Q: What is the target?

A: It is a protein containing an Ig-like domain, and the sequence considered here may be just one domain of it.

Q: I have the sequences of the target and of an 80-residue minibinder.

Target: MEIHKILFKLFQRNGISIEREVEEYEQEFQVQQPQKLTKAIRQSDNLVTIPIPTGITFKYVLILAKYLTDDTAIGVKKDDPAPLVCRINGSNQDHPTSLGFVSWAGGINTLRVATTYDTNQILIEVYLG

Starting design: GETEIKATYHIRLPNGNEVRLIISLIMREGEEEAEESLIINVSSSIFEDPEFVRLADKAFEAESEEEFEYWRRKIRELLQ

Predicted complex (target, then binder):
Amino acid sequence: MEIHKILFKLFQRNGISIEREVEEYEQEFQVQQPQKLTKAIRQSDNLVTIPIPTGITFKYVLILAKYLTDDTAIGVKKDDPAPLVCRINGSNQDHPTSLGFVSWAGGINTLRVATTYDTNQILIEVYLG
Amino acid sequence: GETEIKATYHIRLPNGNEVRLIISLIMREGEEEAEESLIINVSSSIFEDPEFVRLADKAFEAESEEEFEYWRRKIRELLQ
């Protein structure tokens, strides 16, 4: 049994003003069967199915995408946010997320992922609780 | 023990403003009851939604705590 907390903090600055926190949100979950799934993908893999464990009811999913290696040609470092295309349960999340994250608390049955990066791979990390 | 997974994003909004987003997933062993909280669904595409950008600017420009909380509530409603 675990307690999981997802915390979002948003700070905003227009071009010349001092940065201000404009949103802070947190959500806690009591998690009985936490899962972590990982998959390395590239654009030429197309949509890749991430097998979601059956028989477990998850309260949340957090999906993070990051570069698996440095790529100096485009100025990225390993672990920088990478482009993600994500489809959760089909129709409701069927568009790209250019900054590589999705947080979803409406239940998950199916997950497919893709990326626009093909030079090397990106790492998809999926946290379920 | 406690494990933290943290992701930090630096984002330029369509209106030229900059945001920094920190997402943390904190996992610990425990059997405490979790407090029920408002459920939101967020993806990075929200930063291109004109209504989100408008509401975030309103929250940033708020001159009182009451006004700030009004605009934050509107953002949360958009994210539901």
């Amino acid at each position: 049994m675990e307690i999981h907390k997802i915390l979002f903090k948003l700070f905003q600055r227009n071009g010349i003003s001092i940065e201000r926190e404009v949103e802070e949100y947190e959500q806690e979950f009591q998690v009985q069967q936490p899962q972590k799934l990982t998959k390395a993908i590239r654009q030429s893999d197309n949509l890749v199915t991430i097998p979601i464990p059956t028989g477990i009811t998850f309260k949340y999913v957090l999906i993070l995408a990051k570069y698996l290696t440095d790529d100096t040609a485009i100025g990225v470092k390993k672990d920088d946010p990478a482009p993600l295309v994500c489809r959760i349960n089909g129709s409701n999340q069927d568009h790209p997320t250019s900054l590589g994250f999705v947080s979803w608390a409406g239940g998950i049955n199916t997950l497919r992922v893709a990326t626009t990066y093909d030079t090397n791979q990106i790492l998809i990390e999926v946290y379920l609780g | 023990g406690e494990t933290e997974i943290k992701a930090t994003y630096h984002i330029r909004l369509p209106n030229g403003n900059e945001v920094r987003l920190i997402i943390s997933l904190i996992m610990r062993e425990g059997e405490e009851e979790a407090e029920e909280s408002l459920i939101i669904n967020v993806s990075s595409s929200i930063f291109e939604d004109p209504e989100f950008v408008r509401l975030a600017d309103k929250a940033f420009e708020a001159e009182s705590e009451e006004e700030f909380e009004y605009w934050r509530r509107k953002i949360r409603e958009l994210l539901q």

Where is the site?

A: It lies mostly on the target's strands. The binder's second strand pairs with the target's backbone from Ile3 to Arg13, beside a hydrophobic patch that includes the target's Phe8, Leu10, Leu62 and Phe101. A long binder loop and the helices after it reach the target's Arg20 to Gln30 and Leu99 to Ala105. All structures and binding outcomes here come from computation, not measurement.

Q: The starting sequence is the first working design. What does R20K do to it?

A: R20K is predicted to be harmless. In the binder's second strand, lysine does what arginine does, pairing with the backbone of the target's Phe11, lying against its ring and forming a salt bridge with the target's Glu19. Either long, positive side chain seems to serve. With no gain, Arg20 stays.

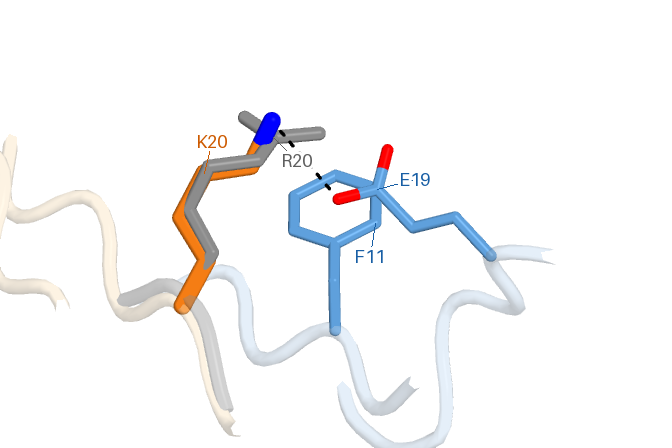
R20K beside the target's Phe11 and Glu19, with the old side chain gray, the new one orange and target residues blue. Here and below, any dashes link polar atoms that lie close in one sampled model; the text counts only contacts that most of the models share.

Q: What about S37Q?

A: It makes no real difference by the score. Ser37, in the binder's long loop, rests against the target's Gln27, which the longer glutamine only grazes. Small contacts appear elsewhere, but the replacement is not kept.

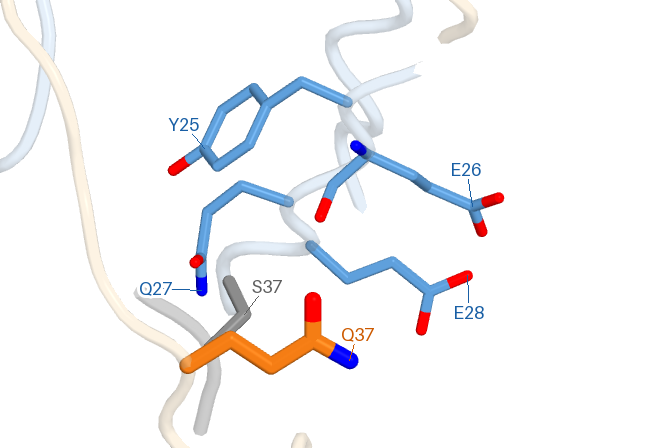
S37Q with the target's Tyr25, Glu26, Gln27 and Glu28.

Q: The next trial is S24I.

A: The prediction is neutral. This binder strand position keeps its backbone pairing with the target's Leu7, and isoleucine adds side-chain packing against that leucine. Although the two are chemically well matched, the extra contact brings no clear benefit, so Ser24 remains.

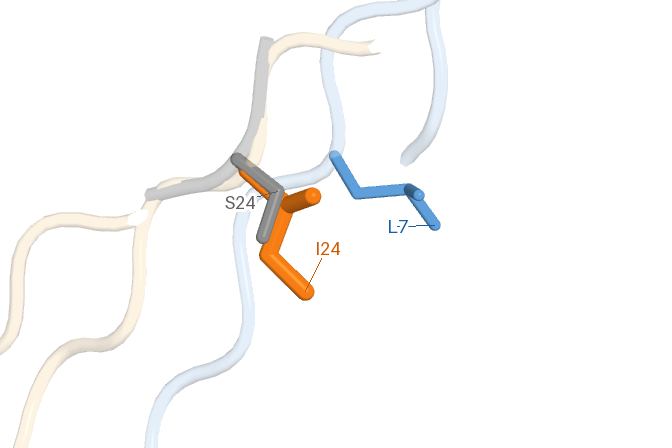
S24I next to the target's Leu7.

Q: How does E32A+F68L fare?

A: The pair is superior by the score and becomes the working design. In the binder's loop, Glu32 only brushes the target's Ile3 and Gln30, whereas alanine settles against Ile3, plausibly a better neighbor for a small nonpolar group. In the third helix, Phe68 lies against the target's Arg20 and Val22, while leucine makes only slight contact. Since both change together, neither can take the credit alone.

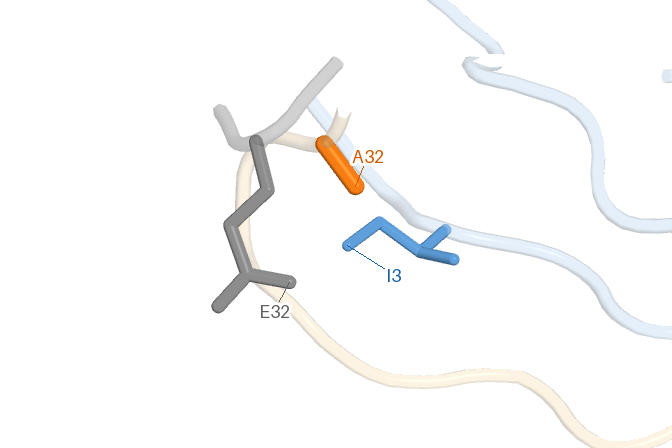
E32A beside the target's Ile3.

Q: And A56V, in the second helix?

A: A56V is predicted to be helpful, and it is carried forward. The binder's Ala56 scarcely reaches the target's Gln12 and Val22. Valine, with its extra methyl groups, packs against the target's Leu10 and Gln12. It probably fills spare room at the edge of the hydrophobic patch.

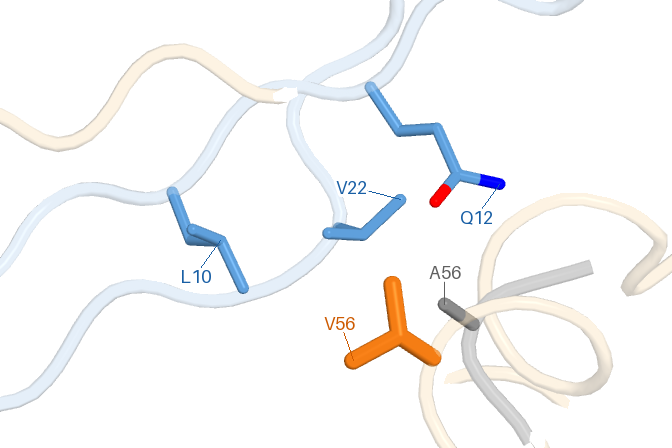
A56V among the target's Leu10, Gln12 and Val22.

Q: What happens with E18Q+L21R?

A: This pair is far inferior by the score and is dropped. Both positions lie in the binder's second strand. Gln18 keeps the backbone pairing with the target's Arg13 but trades a salt bridge for a hydrogen bond. Leu21 sits against the target's Phe8, Leu10 and Phe101; arginine reaches the target's Glu23 for a salt bridge but leaves Phe101, as do the binder's Tyr9 and Ile23. A charge in this greasy patch is a likely cost, though the trial does not separate the two replacements.

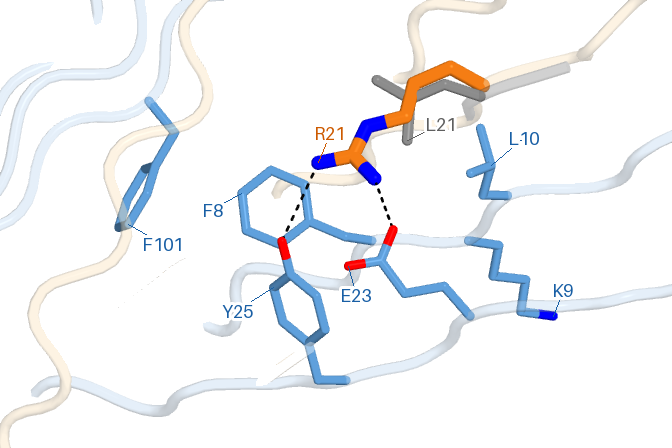
L21R with the target's Phe8, Leu10, Glu23 and Phe101.

Q: What does L68G do?

A: It is predicted to be harmful, so Leu68 stays. The leucine only skims the target's Arg20 and Val22, and glycine makes no lasting contact. The binder's Ala62 also loses its hydrogen bond to the target's Arg20, and the binder's Arg72 loses those to the backbone of the target's Glu21 and Val22. Glycine tends to loosen helices, so leucine may matter mainly for holding its neighbors in place.

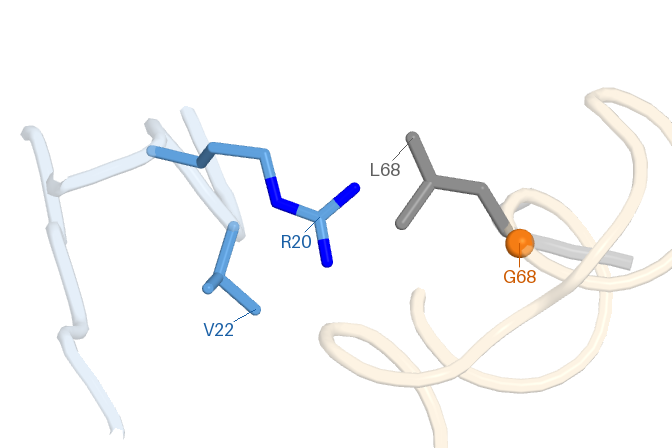
L68G near the target's Arg20 and Val22.

Q: How about I23M+A62S?

A: Together they are predicted to be harmless, but they are not adopted. The binder's strand residue Ile23 nestles against the target's Phe8, Leu62 and Phe101, while methionine only lightly meets the target's Leu7, Phe8 and Leu62. In a binder loop, Ser62 keeps the backbone hydrogen bond to the target's Arg20 and adds another through its hydroxyl. A loss and a gain may cancel, or both may be minor.

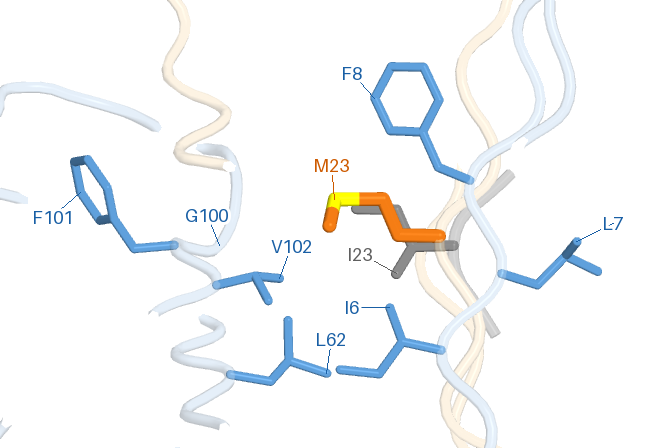
I23M among the target's Leu7, Phe8, Leu62 and Phe101.

Q: Next comes I40K, in the long loop.

A: I40K is predicted to be very harmful and is rejected. The binder's Ile40 packs against the target's Tyr25. Lysine gives that up and makes a backbone hydrogen bond with the target's Ala105 instead. This suggests that a branched hydrophobic side chain against the aromatic ring anchors the loop in a way a flexible, charged one cannot.

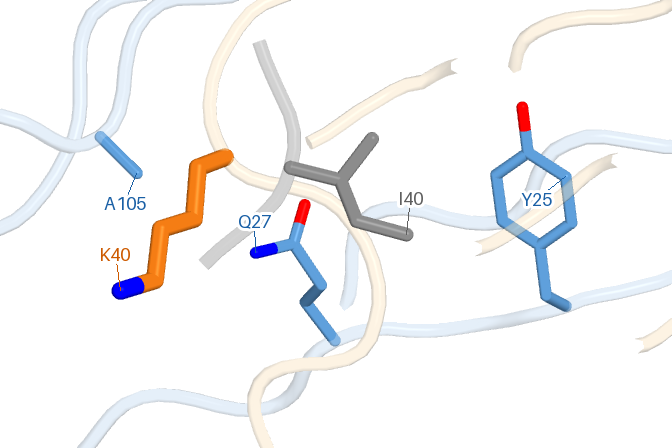
I40K with the target's Tyr25, Gln27 and Ala105.

Q: What comes of E31D?

A: By the score, little changes. The binder's loop residue Glu31 leans on the target's Met1, and the shorter aspartate has no consistent contact with the target. That contact appears dispensable, and the working design is unchanged.

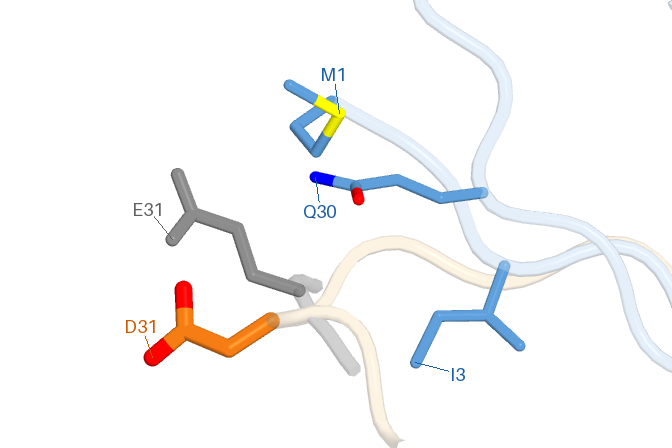
E31D near the target's Met1, Ile3 and Gln30.

Q: And E31L, at the same position?

A: This too is predicted to be harmless, and Glu31 stays. Leucine lies against the target's Met1 as glutamate does. Taken with the aspartate result, it suggests that neither charge nor contact matters much at this spot.

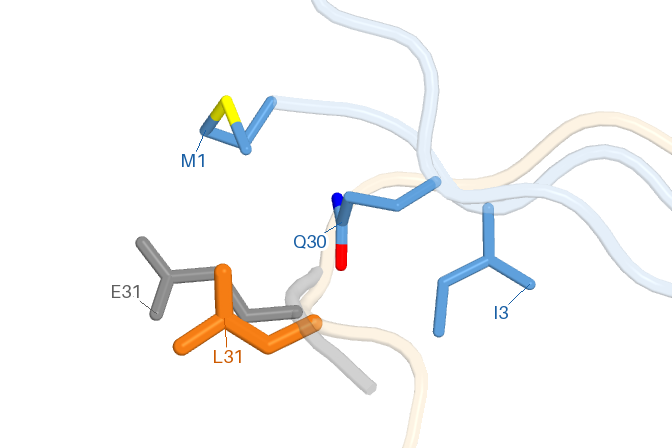
E31L near the target's Met1, Ile3 and Gln30.

Q: How does I22R compare?

A: It is inferior by the score and is set aside. The binder's strand residue Ile22 pairs with the backbone of the target's Lys9 and packs against the target's Phe11. Arginine keeps the pairing but loses the packing and brings its positive charge close to Lys9. The binder's Val56 also slips off the target's Leu10. Repulsion and lost packing probably both contribute.

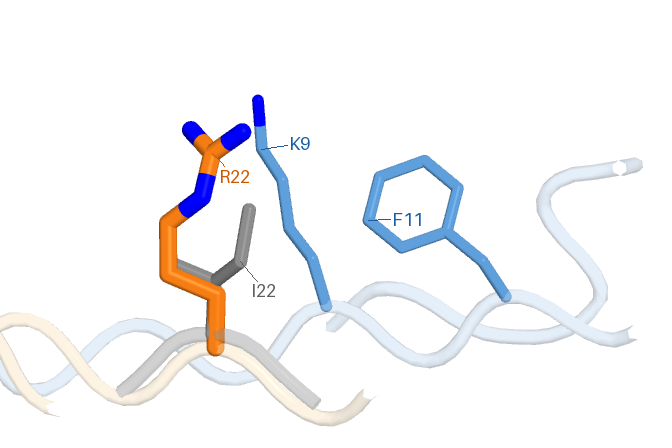
I22R beside the target's Lys9 and Phe11.

Q: What is the outcome of I23V+R72F?

A: The combination is predicted to be strongly harmful and is not kept. The binder's smaller Val23 retains the target's Phe101 but loses Phe8 and Leu62. In the third helix, Arg72 hydrogen-bonds to the backbone of the target's Glu21 and Val22 and forms a salt bridge with Glu23. Phenylalanine still lies against Val22 and Glu23 but can make none of those polar links. Either replacement could be responsible, although the earlier tolerance of looser packing at position 23 hints at the arginine.

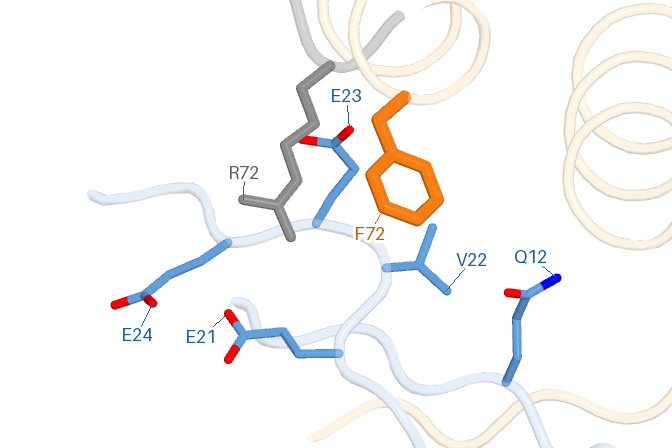
R72F with the target's Glu21, Val22, Glu23 and Glu24.

Q: What about E18Q+F60L?

A: This pair is inferior by the score, so the working design stands. The binder's Gln18 again swaps the salt bridge with the target's Arg13 for a hydrogen bond. In the second helix, Leu60 keeps the phenylalanine's contacts with the target's Gln12, Asn14, Arg20 and Val22 and adds Arg13. The lost charge pair or the smaller side chain could explain the decline. E18Q is never tried alone, so its share is uncertain.

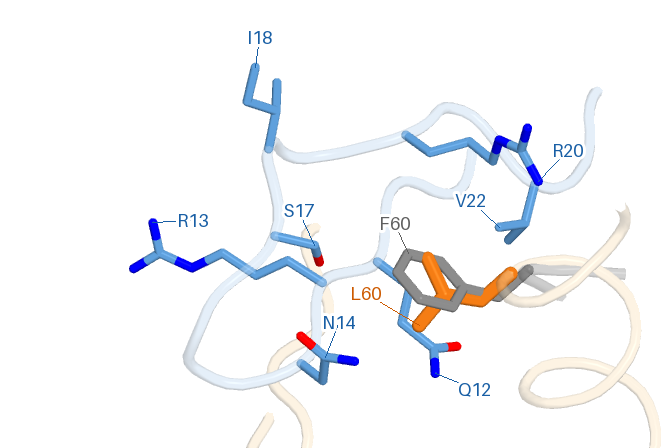
F60L among the target's Gln12, Arg13, Asn14, Arg20 and Val22.

Q: What does N41R bring?

A: Its predicted effect is neutral, and Asn41 is retained. This binder loop residue rests on the target's Trp104 and hydrogen-bonds to the backbone of Ala105. Arginine lies against the target's Phe101 instead, while the binder's Ser43 picks up the target's His95. One set of contacts seems to substitute for the other.

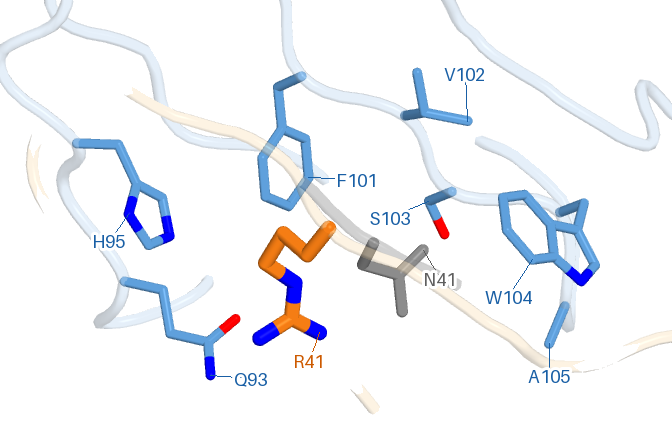
N41R with the target's His95, Phe101, Trp104 and Ala105.

Q: And R28L?

A: R28L is predicted to be helpful and joins the working design. Near the end of the binder's second strand, it keeps the backbone pairing with the target's Ile3, while its side-chain packing moves from Ile3 to the target's Lys5. Leucine may suit the lysine's hydrocarbon stem, and it removes a positive charge from that neighborhood. Nearby contacts shift too, with the binder's Ile26 leaving Lys5, so the cause is not certain.

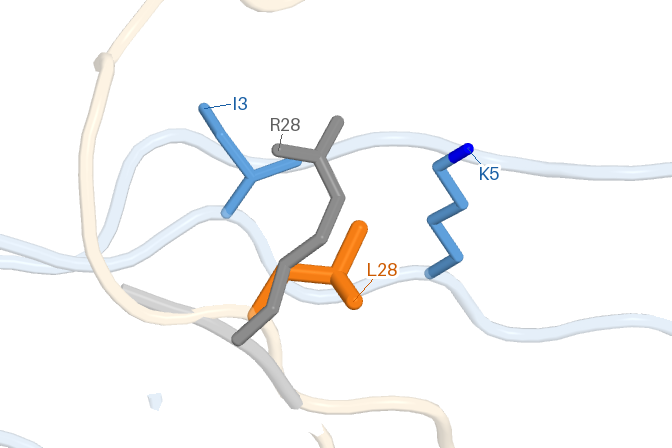
R28L beside the target's Ile3 and Lys5.

Q: Which design is best overall?

A: The one carrying R28L+E32A+A56V+F68L. It is far superior to the start by the score, and its interface is predicted with confidence.

Final design: GETEIKATYHIRLPNGNEVRLIISLIMLEGEAEAEESLIINVSSSIFEDPEFVRLVDKAFEAESEEELEYWRRKIRELLQ

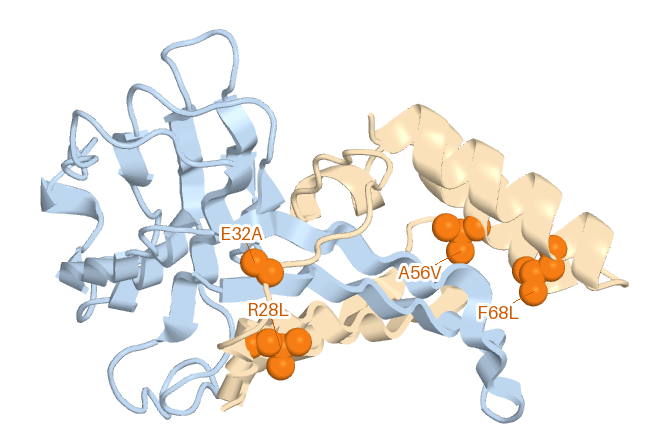
The whole final complex, with the target pale blue, the binder pale orange and the side chains that differ from the start as orange spheres.

Q: What does this target want from a binder?

A: The predictions favor a strand paired with the target's backbone from Ile3 to Arg13, with hydrophobic binder residues such as Leu21, Ile23 and Val56 covering the patch formed by the target's Phe8, Leu10, Leu62 and Phe101. They also favor nonpolar side chains at binder position 40, against the target's Tyr25, and at 22 and 28, beside the target's Lys9 and Lys5.

Around this core, the favored design pairs the binder's Glu18, Arg20 and Arg72 with the target's Arg13, Glu19 and Glu23, and sets the binder's Phe60 against the target's Arg20 and Val22. The evidence for positions 18, 21, 23, 60 and 72 comes only from paired replacements. Binder positions 24, 31, 37 and 41 tolerate the alternatives tried, as does position 20 with its charge preserved.

The predictions argue against lysine at binder position 40, a positive charge facing the target's Lys9, glycine at position 68 in the third helix and, less certainly, a charge within the hydrophobic patch.